# Reading a nanobody interface, one side chain at a time

The surface this nanobody covers is mostly helical, a mix of aromatic, polar and charged side chains with a short loop among the helices. It belongs to the target, a carboxymuconolactone decarboxylase-like domain-containing protein. All structures and binding outcomes here come from computation, and none is measured.

Target sequence: MYKQIDIDNLQHISPKIYELSKSVLFDDIWQREGLDIKTRCFSTMSVLIAQGRYSQLEWHIKNALKEGIQKEQIQELLIHLVFYVGLPNVISALENISEEI

Starting nanobody: QVQLVESGGGVVQPGRSLRLSCAASGFGFVYRVMGWYRQAPGKQRELVASITGMFGDTNYADSVKGRFTISRDNSKNTMYLQMNSLKPEDTAVYYCATRTKRSKTGRWIYHWGQGTQVTVSS

Here is the predicted structure of the unmutated complex.
Amino acid sequence: MYKQIDIDNLQHISPKIYELSKSVLFDDIWQREGLDIKTRCFSTMSVLIAQGRYSQLEWHIKNALKEGIQKEQIQELLIHLVFYVGLPNVISALENISEEI
Amino acid sequence: QVQLVESGGGVVQPGRSLRLSCAASGFGFVYRVMGWYRQAPGKQRELVASITGMFGDTNYADSVKGRFTISRDNSKNTMYLQMNSLKPEDTAVYYCATRTKRSKTGRWIYHWGQGTQVTVSS
């Protein structure tokens, strides 16, 4: 069974990785105006699918939905990615997130 | 476009509480750093509290620590400021804000609400 590391656990387990994730990734990069937030969401989901990081993928999908990305758009993303990341990666992603979409 | 609408201000006696709300629209709320600022007459606008979107980390001005609590409800695109133990020096117009970082210059660009008046007096 995987032990999931959430934001609260990360701060305790590795304060430096927590600080870099907060101050550089989310509080700086995600705040930059050059790419809108929905595009950053789709880009991040695509990389997580390609790398097989399905617990992080689930977290990002939940937040993307709250940002107004539609379930149908995430389904379309998966279809689009079949020929770029491979069908097994897409099927594995579906096994982990199908109830969210 | 970015829209921020504050509510919940009013006139209260010292020692009482108020809860401010900020309804956000036109941008991706979940990922944004949000903040409450205030401006008293004749003074510069100052940060009261901020909250990050992803990690929910909070920061408070020393003058309000222990009395004010910032929070957010991402399902409602709403940020809150619970203000307890209010003092006359808390009297100000309170503004909801968010910011983006301009890619070319690195400068923060702030987006403000219209403000809501809080008056603490006998």

Residues are numbered sequentially along each chain, with no antibody numbering scheme. CDR1, CDR2 and CDR3 are the binder's three recognition loops.

## 1. p.Gly28Leu

The p.Gly28Leu mutant scores below the starting design, which remains the running best. It puts a branched, oily side chain at a CDR1 position that had none. Neither version has a reliable placement on the target, so contacts cannot explain the difference.

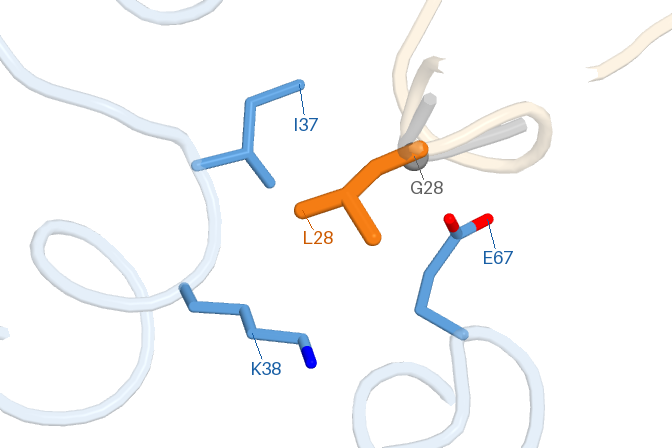
The p.Gly28Leu site, with the old residue in gray, the new one in orange, and target Ile37, Lys38 and Glu67 in blue. In every panel, a dashed line is a polar contact in that particular model; a bond that most other predictions lack is treated as absent in the text.

## 2. p.Lys101Tyr

In CDR3, p.Lys101Tyr is inferior to the start by the score. A flexible, positively charged side chain gives way to a neutral aromatic one, but both complexes are too uncertain to show what either touches. Lysine stays.

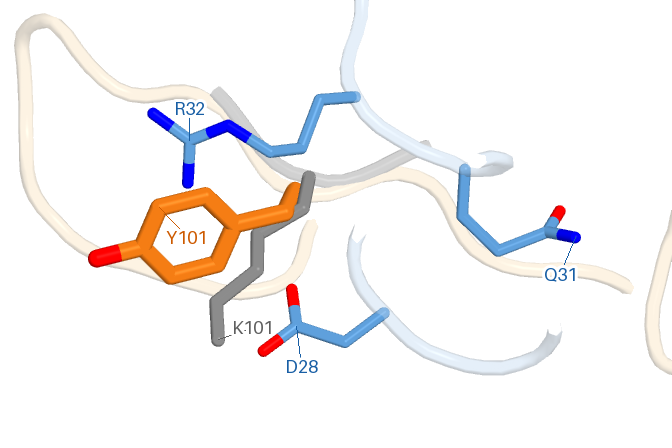
The p.Lys101Tyr replacement beside target Asp28, Gln31 and Arg32.

## 3. p.Gly106Asp

With p.Gly106Asp, the modelled interaction gets stronger, and this mutant becomes the running best. The nanobody, previously hard to place, now adopts a credible orientation in which the new CDR3 aspartate forms a salt bridge with Arg32 in the target's loop. That pairing plausibly helps hold CDR3 in position.

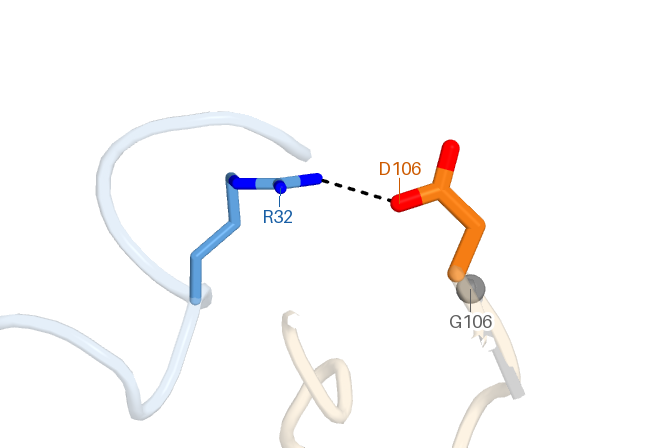
The p.Gly106Asp replacement with target Arg32.

## 4. p.Asp106Asn

At the same position, p.Asp106Asn scores about level with the running best. Asparagine is similar in shape but neutral, and the salt bridge to target Arg32 becomes a hydrogen bond. A polar partner for the arginine seems to suffice, even without a charge. Aspartate is carried forward.

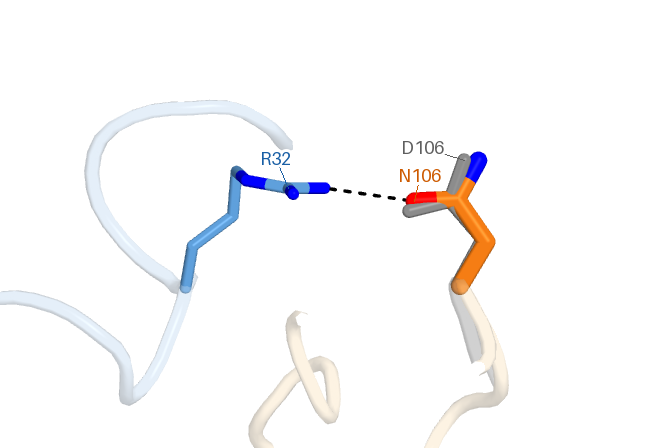
The p.Asp106Asn replacement with target Arg32.

## 5. p.Gly28Tyr

The p.Gly28Tyr mutant is less likely to bind, by the model, and is set aside. In the running best, the backbone of binder Gly28 hydrogen-bonds to target Glu67; with tyrosine, the nanobody has no dependable placement. As with leucine, the added side chain may crowd the site or change the bend of CDR1.

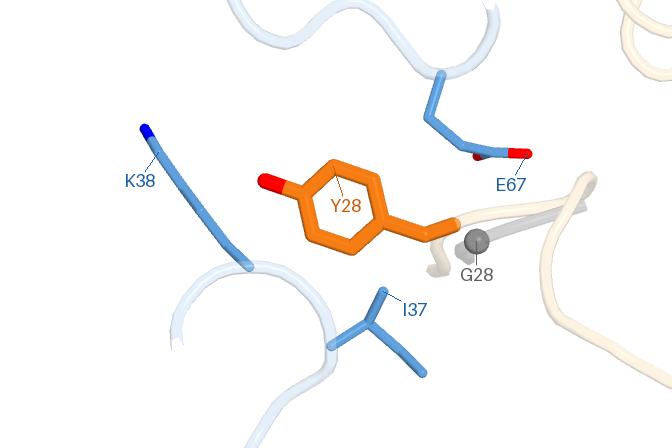
The p.Gly28Tyr site with target Ile37, Lys38 and Glu67.

## 6. p.Val30Thr

Further along CDR1, p.Val30Thr leaves the score essentially unchanged. Valine rests against target Asn63, Lys66 and Glu67, and its backbone hydrogen-bonds to that glutamate. Threonine keeps the Glu67 contacts and adds a hydrogen bond there, but gives up the other packing, while binder Arg32 stops leaning on target Gln31. Gains and losses may cancel, and valine stays.

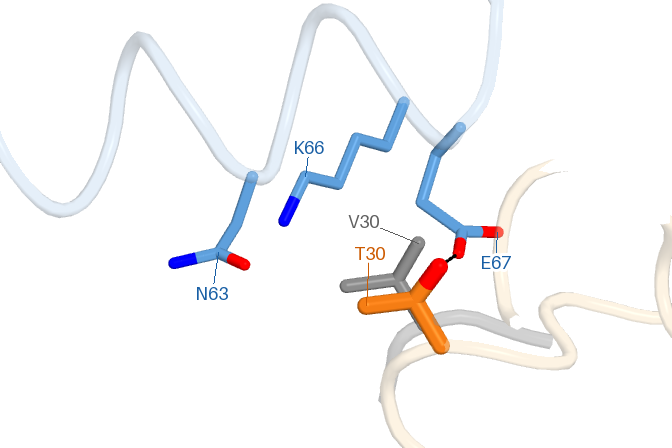
The p.Val30Thr replacement near target Asn63, Lys66 and Glu67.

## 7. p.Arg102Tyr

After p.Arg102Tyr in CDR3, the modelled interaction gets weaker, so arginine is retained. It only grazes target Glu33, yet the tyrosine mutant cannot be positioned with confidence. Such a light contact explains little, though attraction between the opposite charges may contribute.

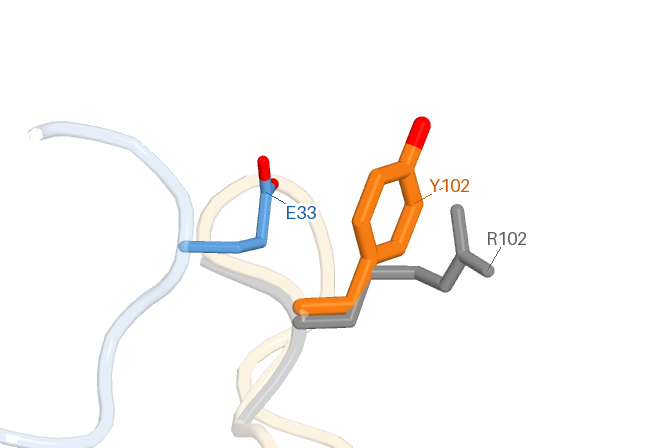
The p.Arg102Tyr replacement with target Glu33.

## 8. p.Gly28Thr

Back in CDR1, p.Gly28Thr scores below the running best. The glycine version has its backbone hydrogen bond to target Glu67, whereas the threonine version yields no trustworthy complex. Aliphatic, aromatic and small polar replacements have all fallen short, suggesting that this position needs glycine's tiny size or backbone freedom. Glycine stays.

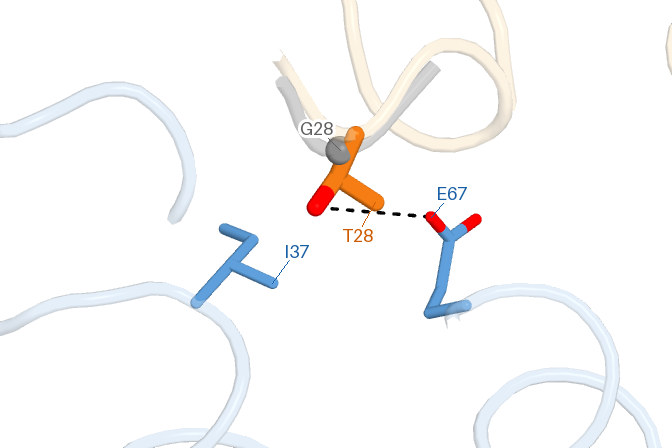
The p.Gly28Thr site with target Ile37 and Glu67.

## 9. p.Met54Val

The CDR2 replacement p.Met54Val is superior by the score and joins Asp106 in the running best. Methionine and valine both lie against target Phe26, Trp59 and Asn63. Elsewhere, binder Tyr31 gains packing against target Phe26, while binder Arg32 loses its packing against target Gln31. Valine is shorter and less flexible, so it may fit this largely aromatic patch at a lower cost in mobility and leave room for the tyrosine.

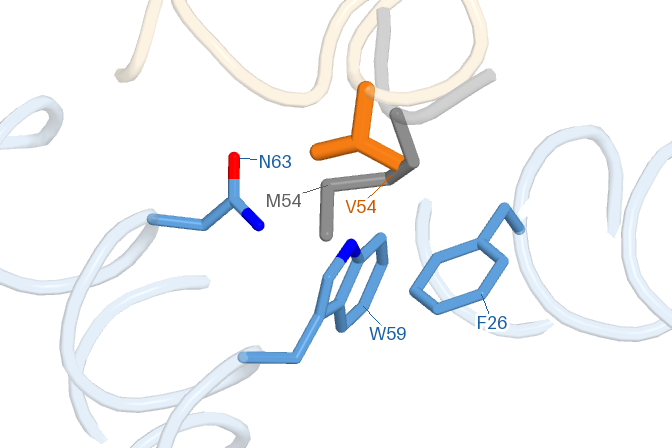
The p.Met54Val replacement among target Phe26, Trp59 and Asn63.

## 10. p.Lys101Tyr

Made on the current running best, p.Lys101Tyr scores far below it and is dropped. This time the lysine's role is visible: it lies along target Asp28 and Arg32, forms a salt bridge with that aspartate, and pairs its backbone with those of target Gln31 and Glu33. With tyrosine, the placement becomes uncertain. A neutral ring cannot supply the salt bridge and may also disturb the backbone pairing.

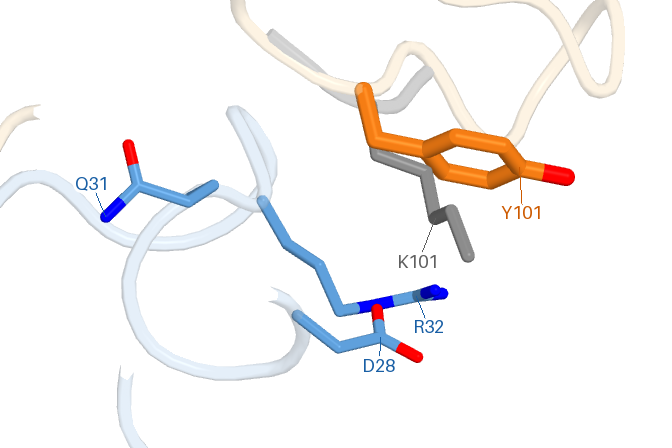
The p.Lys101Tyr site with target Asp28, Gln31 and Arg32.

## 11. p.Asp57Ser

The p.Asp57Ser mutant is about as likely to bind as the running best, by the model. This CDR2 aspartate hydrogen-bonds to target Tyr18 and sits against target Lys22 in a salt bridge. Serine keeps only the hydrogen bond, while binder Tyr31 picks up contact with target Asn63. The salt bridge appears dispensable, or its loss is offset. Aspartate remains.

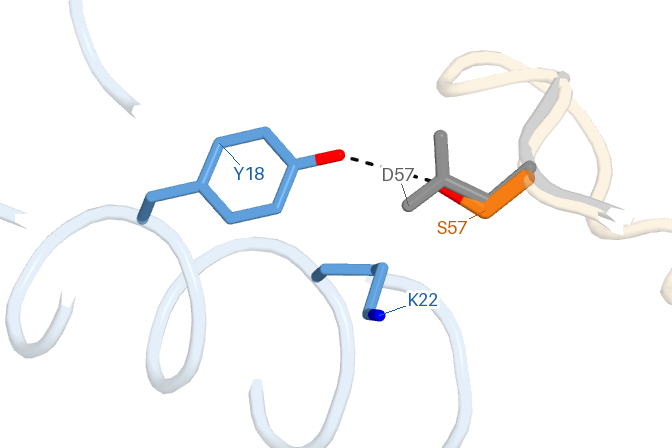
The p.Asp57Ser replacement with target Tyr18 and Lys22.

## 12. p.Trp108Ser

With p.Trp108Ser in CDR3, the modelled interaction gets weaker. Tryptophan's broad ring rests on target Gln31, whereas serine makes no lasting contact with the target. The small side chain probably lacks the reach, and tryptophan is kept.

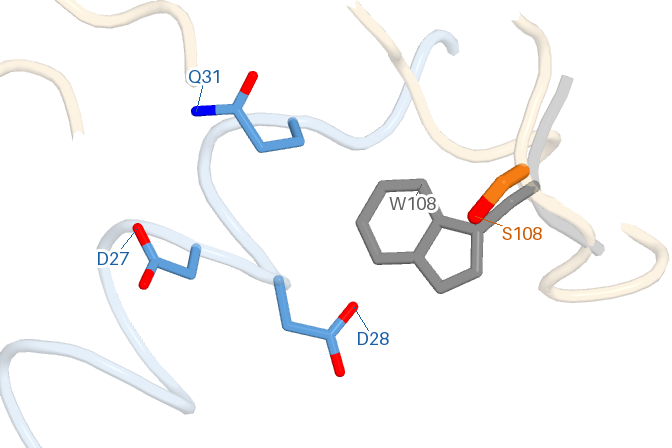
The p.Trp108Ser replacement near target Asp27, Asp28 and Gln31.

## 13. p.Phe55Ser

In CDR2, p.Phe55Ser is inferior by the score and is not kept. Phenylalanine nestles among target Ile7, Tyr18, Ser21, Lys22, Phe26 and Trp59. Of these, serine touches only Tyr18, and the neighbouring binder Val54 also loses contact with target Asn63. Removing the ring likely leaves a largely hydrophobic hollow unfilled.

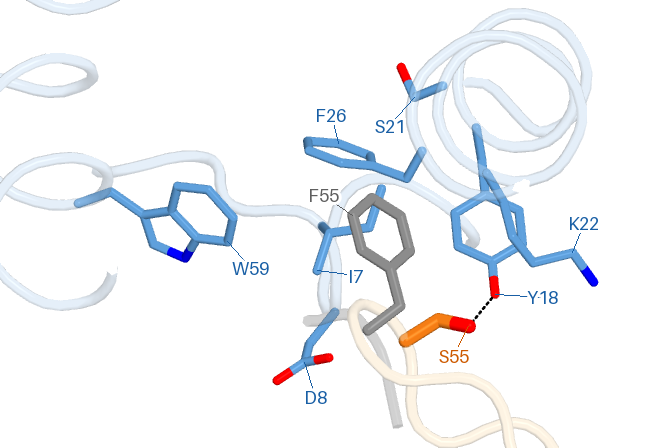
The p.Phe55Ser site with target Ile7, Asp8, Tyr18, Ser21, Lys22, Phe26 and Trp59.

## 14. p.Phe55Tyr

The p.Phe55Tyr mutant scores on a par with the running best. Tyrosine preserves all of phenylalanine's packing partners and adds a hydrogen bond to target Ser21. Taken with the serine result, this points to the ring as the useful feature; the new bond may only repay the cost of taking a hydroxyl out of water. Phenylalanine stays.

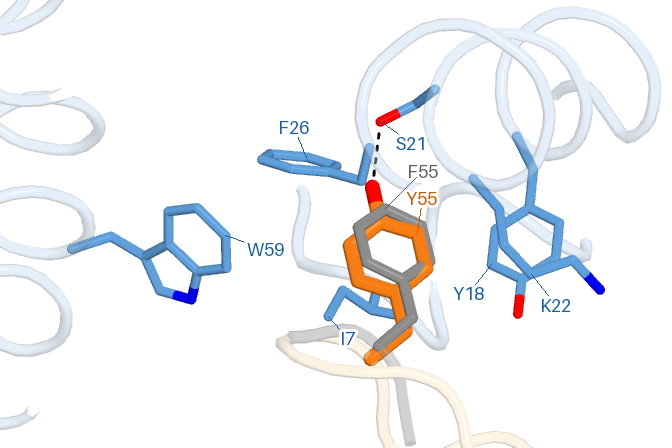
The p.Phe55Tyr replacement among target Ile7, Tyr18, Ser21, Lys22, Phe26 and Trp59.

## 15. p.Arg99Ser

The CDR3 replacement p.Arg99Ser makes the nanobody less likely to bind, by the model, so arginine remains. Either residue merely brushes target Gln31, which does not explain the result. Around target Asn63, binder Val30 and Tyr31 gain contact as binder Val54 loses it, hinting that the arginine acts indirectly on how the loops sit.

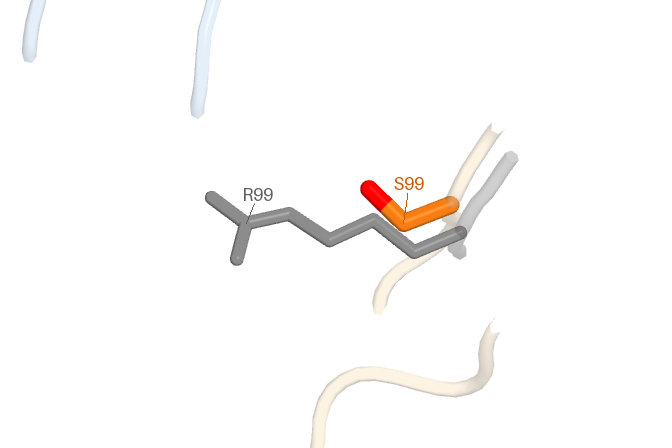
The p.Arg99Ser replacement, with no target residue close enough to be drawn.

## 16. p.Phe29Leu

In CDR1, p.Phe29Leu scores far above the running best and takes its place. Both side chains make only glancing contact with target Glu67, and the changes appear elsewhere: binder Val30 and Tyr31 now meet target Asn63, and binder Trp108 reaches target Asp28. The smaller leucine may let the loops settle more closely. The Asn63 gains alone are an unlikely explanation, since p.Arg99Ser produces them too, although here binder Val54 keeps its contact.

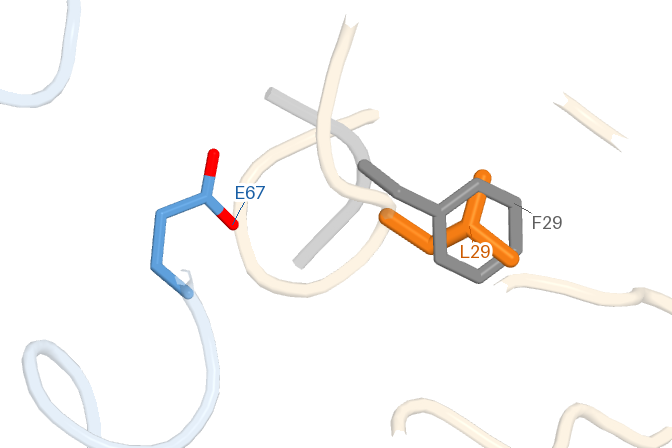
The p.Phe29Leu replacement with target Glu67.

## The best design overall

The top-ranked mutant is p.Phe29Leu + p.Met54Val + p.Gly106Asp. It scores far above the start, with moderate confidence in its predicted interface.

Final sequence: QVQLVESGGGVVQPGRSLRLSCAASGFGLVYRVMGWYRQAPGKQRELVASITGVFGDTNYADSVKGRFTISRDNSKNTMYLQMNSLKPEDTAVYYCATRTKRSKTDRWIYHWGQGTQVTVSS

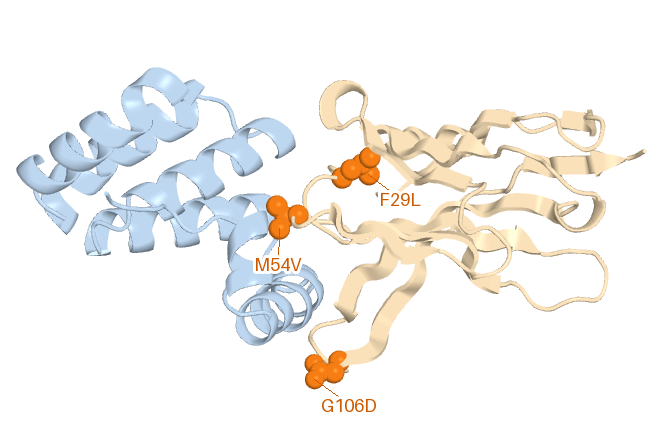
The whole final complex, with the target in pale blue, the binder in pale orange and the side chains that differ from the start as orange spheres.

## What this target wants from a binder

On the target's helices, the predictions favor hydrophobic packing. Binder position 55 suits an aromatic ring, phenylalanine or tyrosine, beside a compact valine at 54, with both covering target Phe26 and Trp59. Binder Tyr31 also packs broadly, though no mutant tests it. Position 30 accepts valine or threonine, and 57 accepts aspartate or serine, each able to hydrogen-bond to target Tyr18.

Around the target's loop, they favor polar and charged partners from CDR3: lysine at binder position 101 for target Asp28, arginine at 102, which forms a salt bridge with target Glu33 in the final design, and aspartate or asparagine at 106 for target Arg32. Binder Trp108 adds a broad surface against target Asp28 and Gln31.

The predictions also favor binder residues that seem to shape the loops: Gly28, Leu29 and Arg99. They argue against adding a side chain at 28, placing tyrosine at 101 or 102, and shrinking 55, 99 or 108 to serine.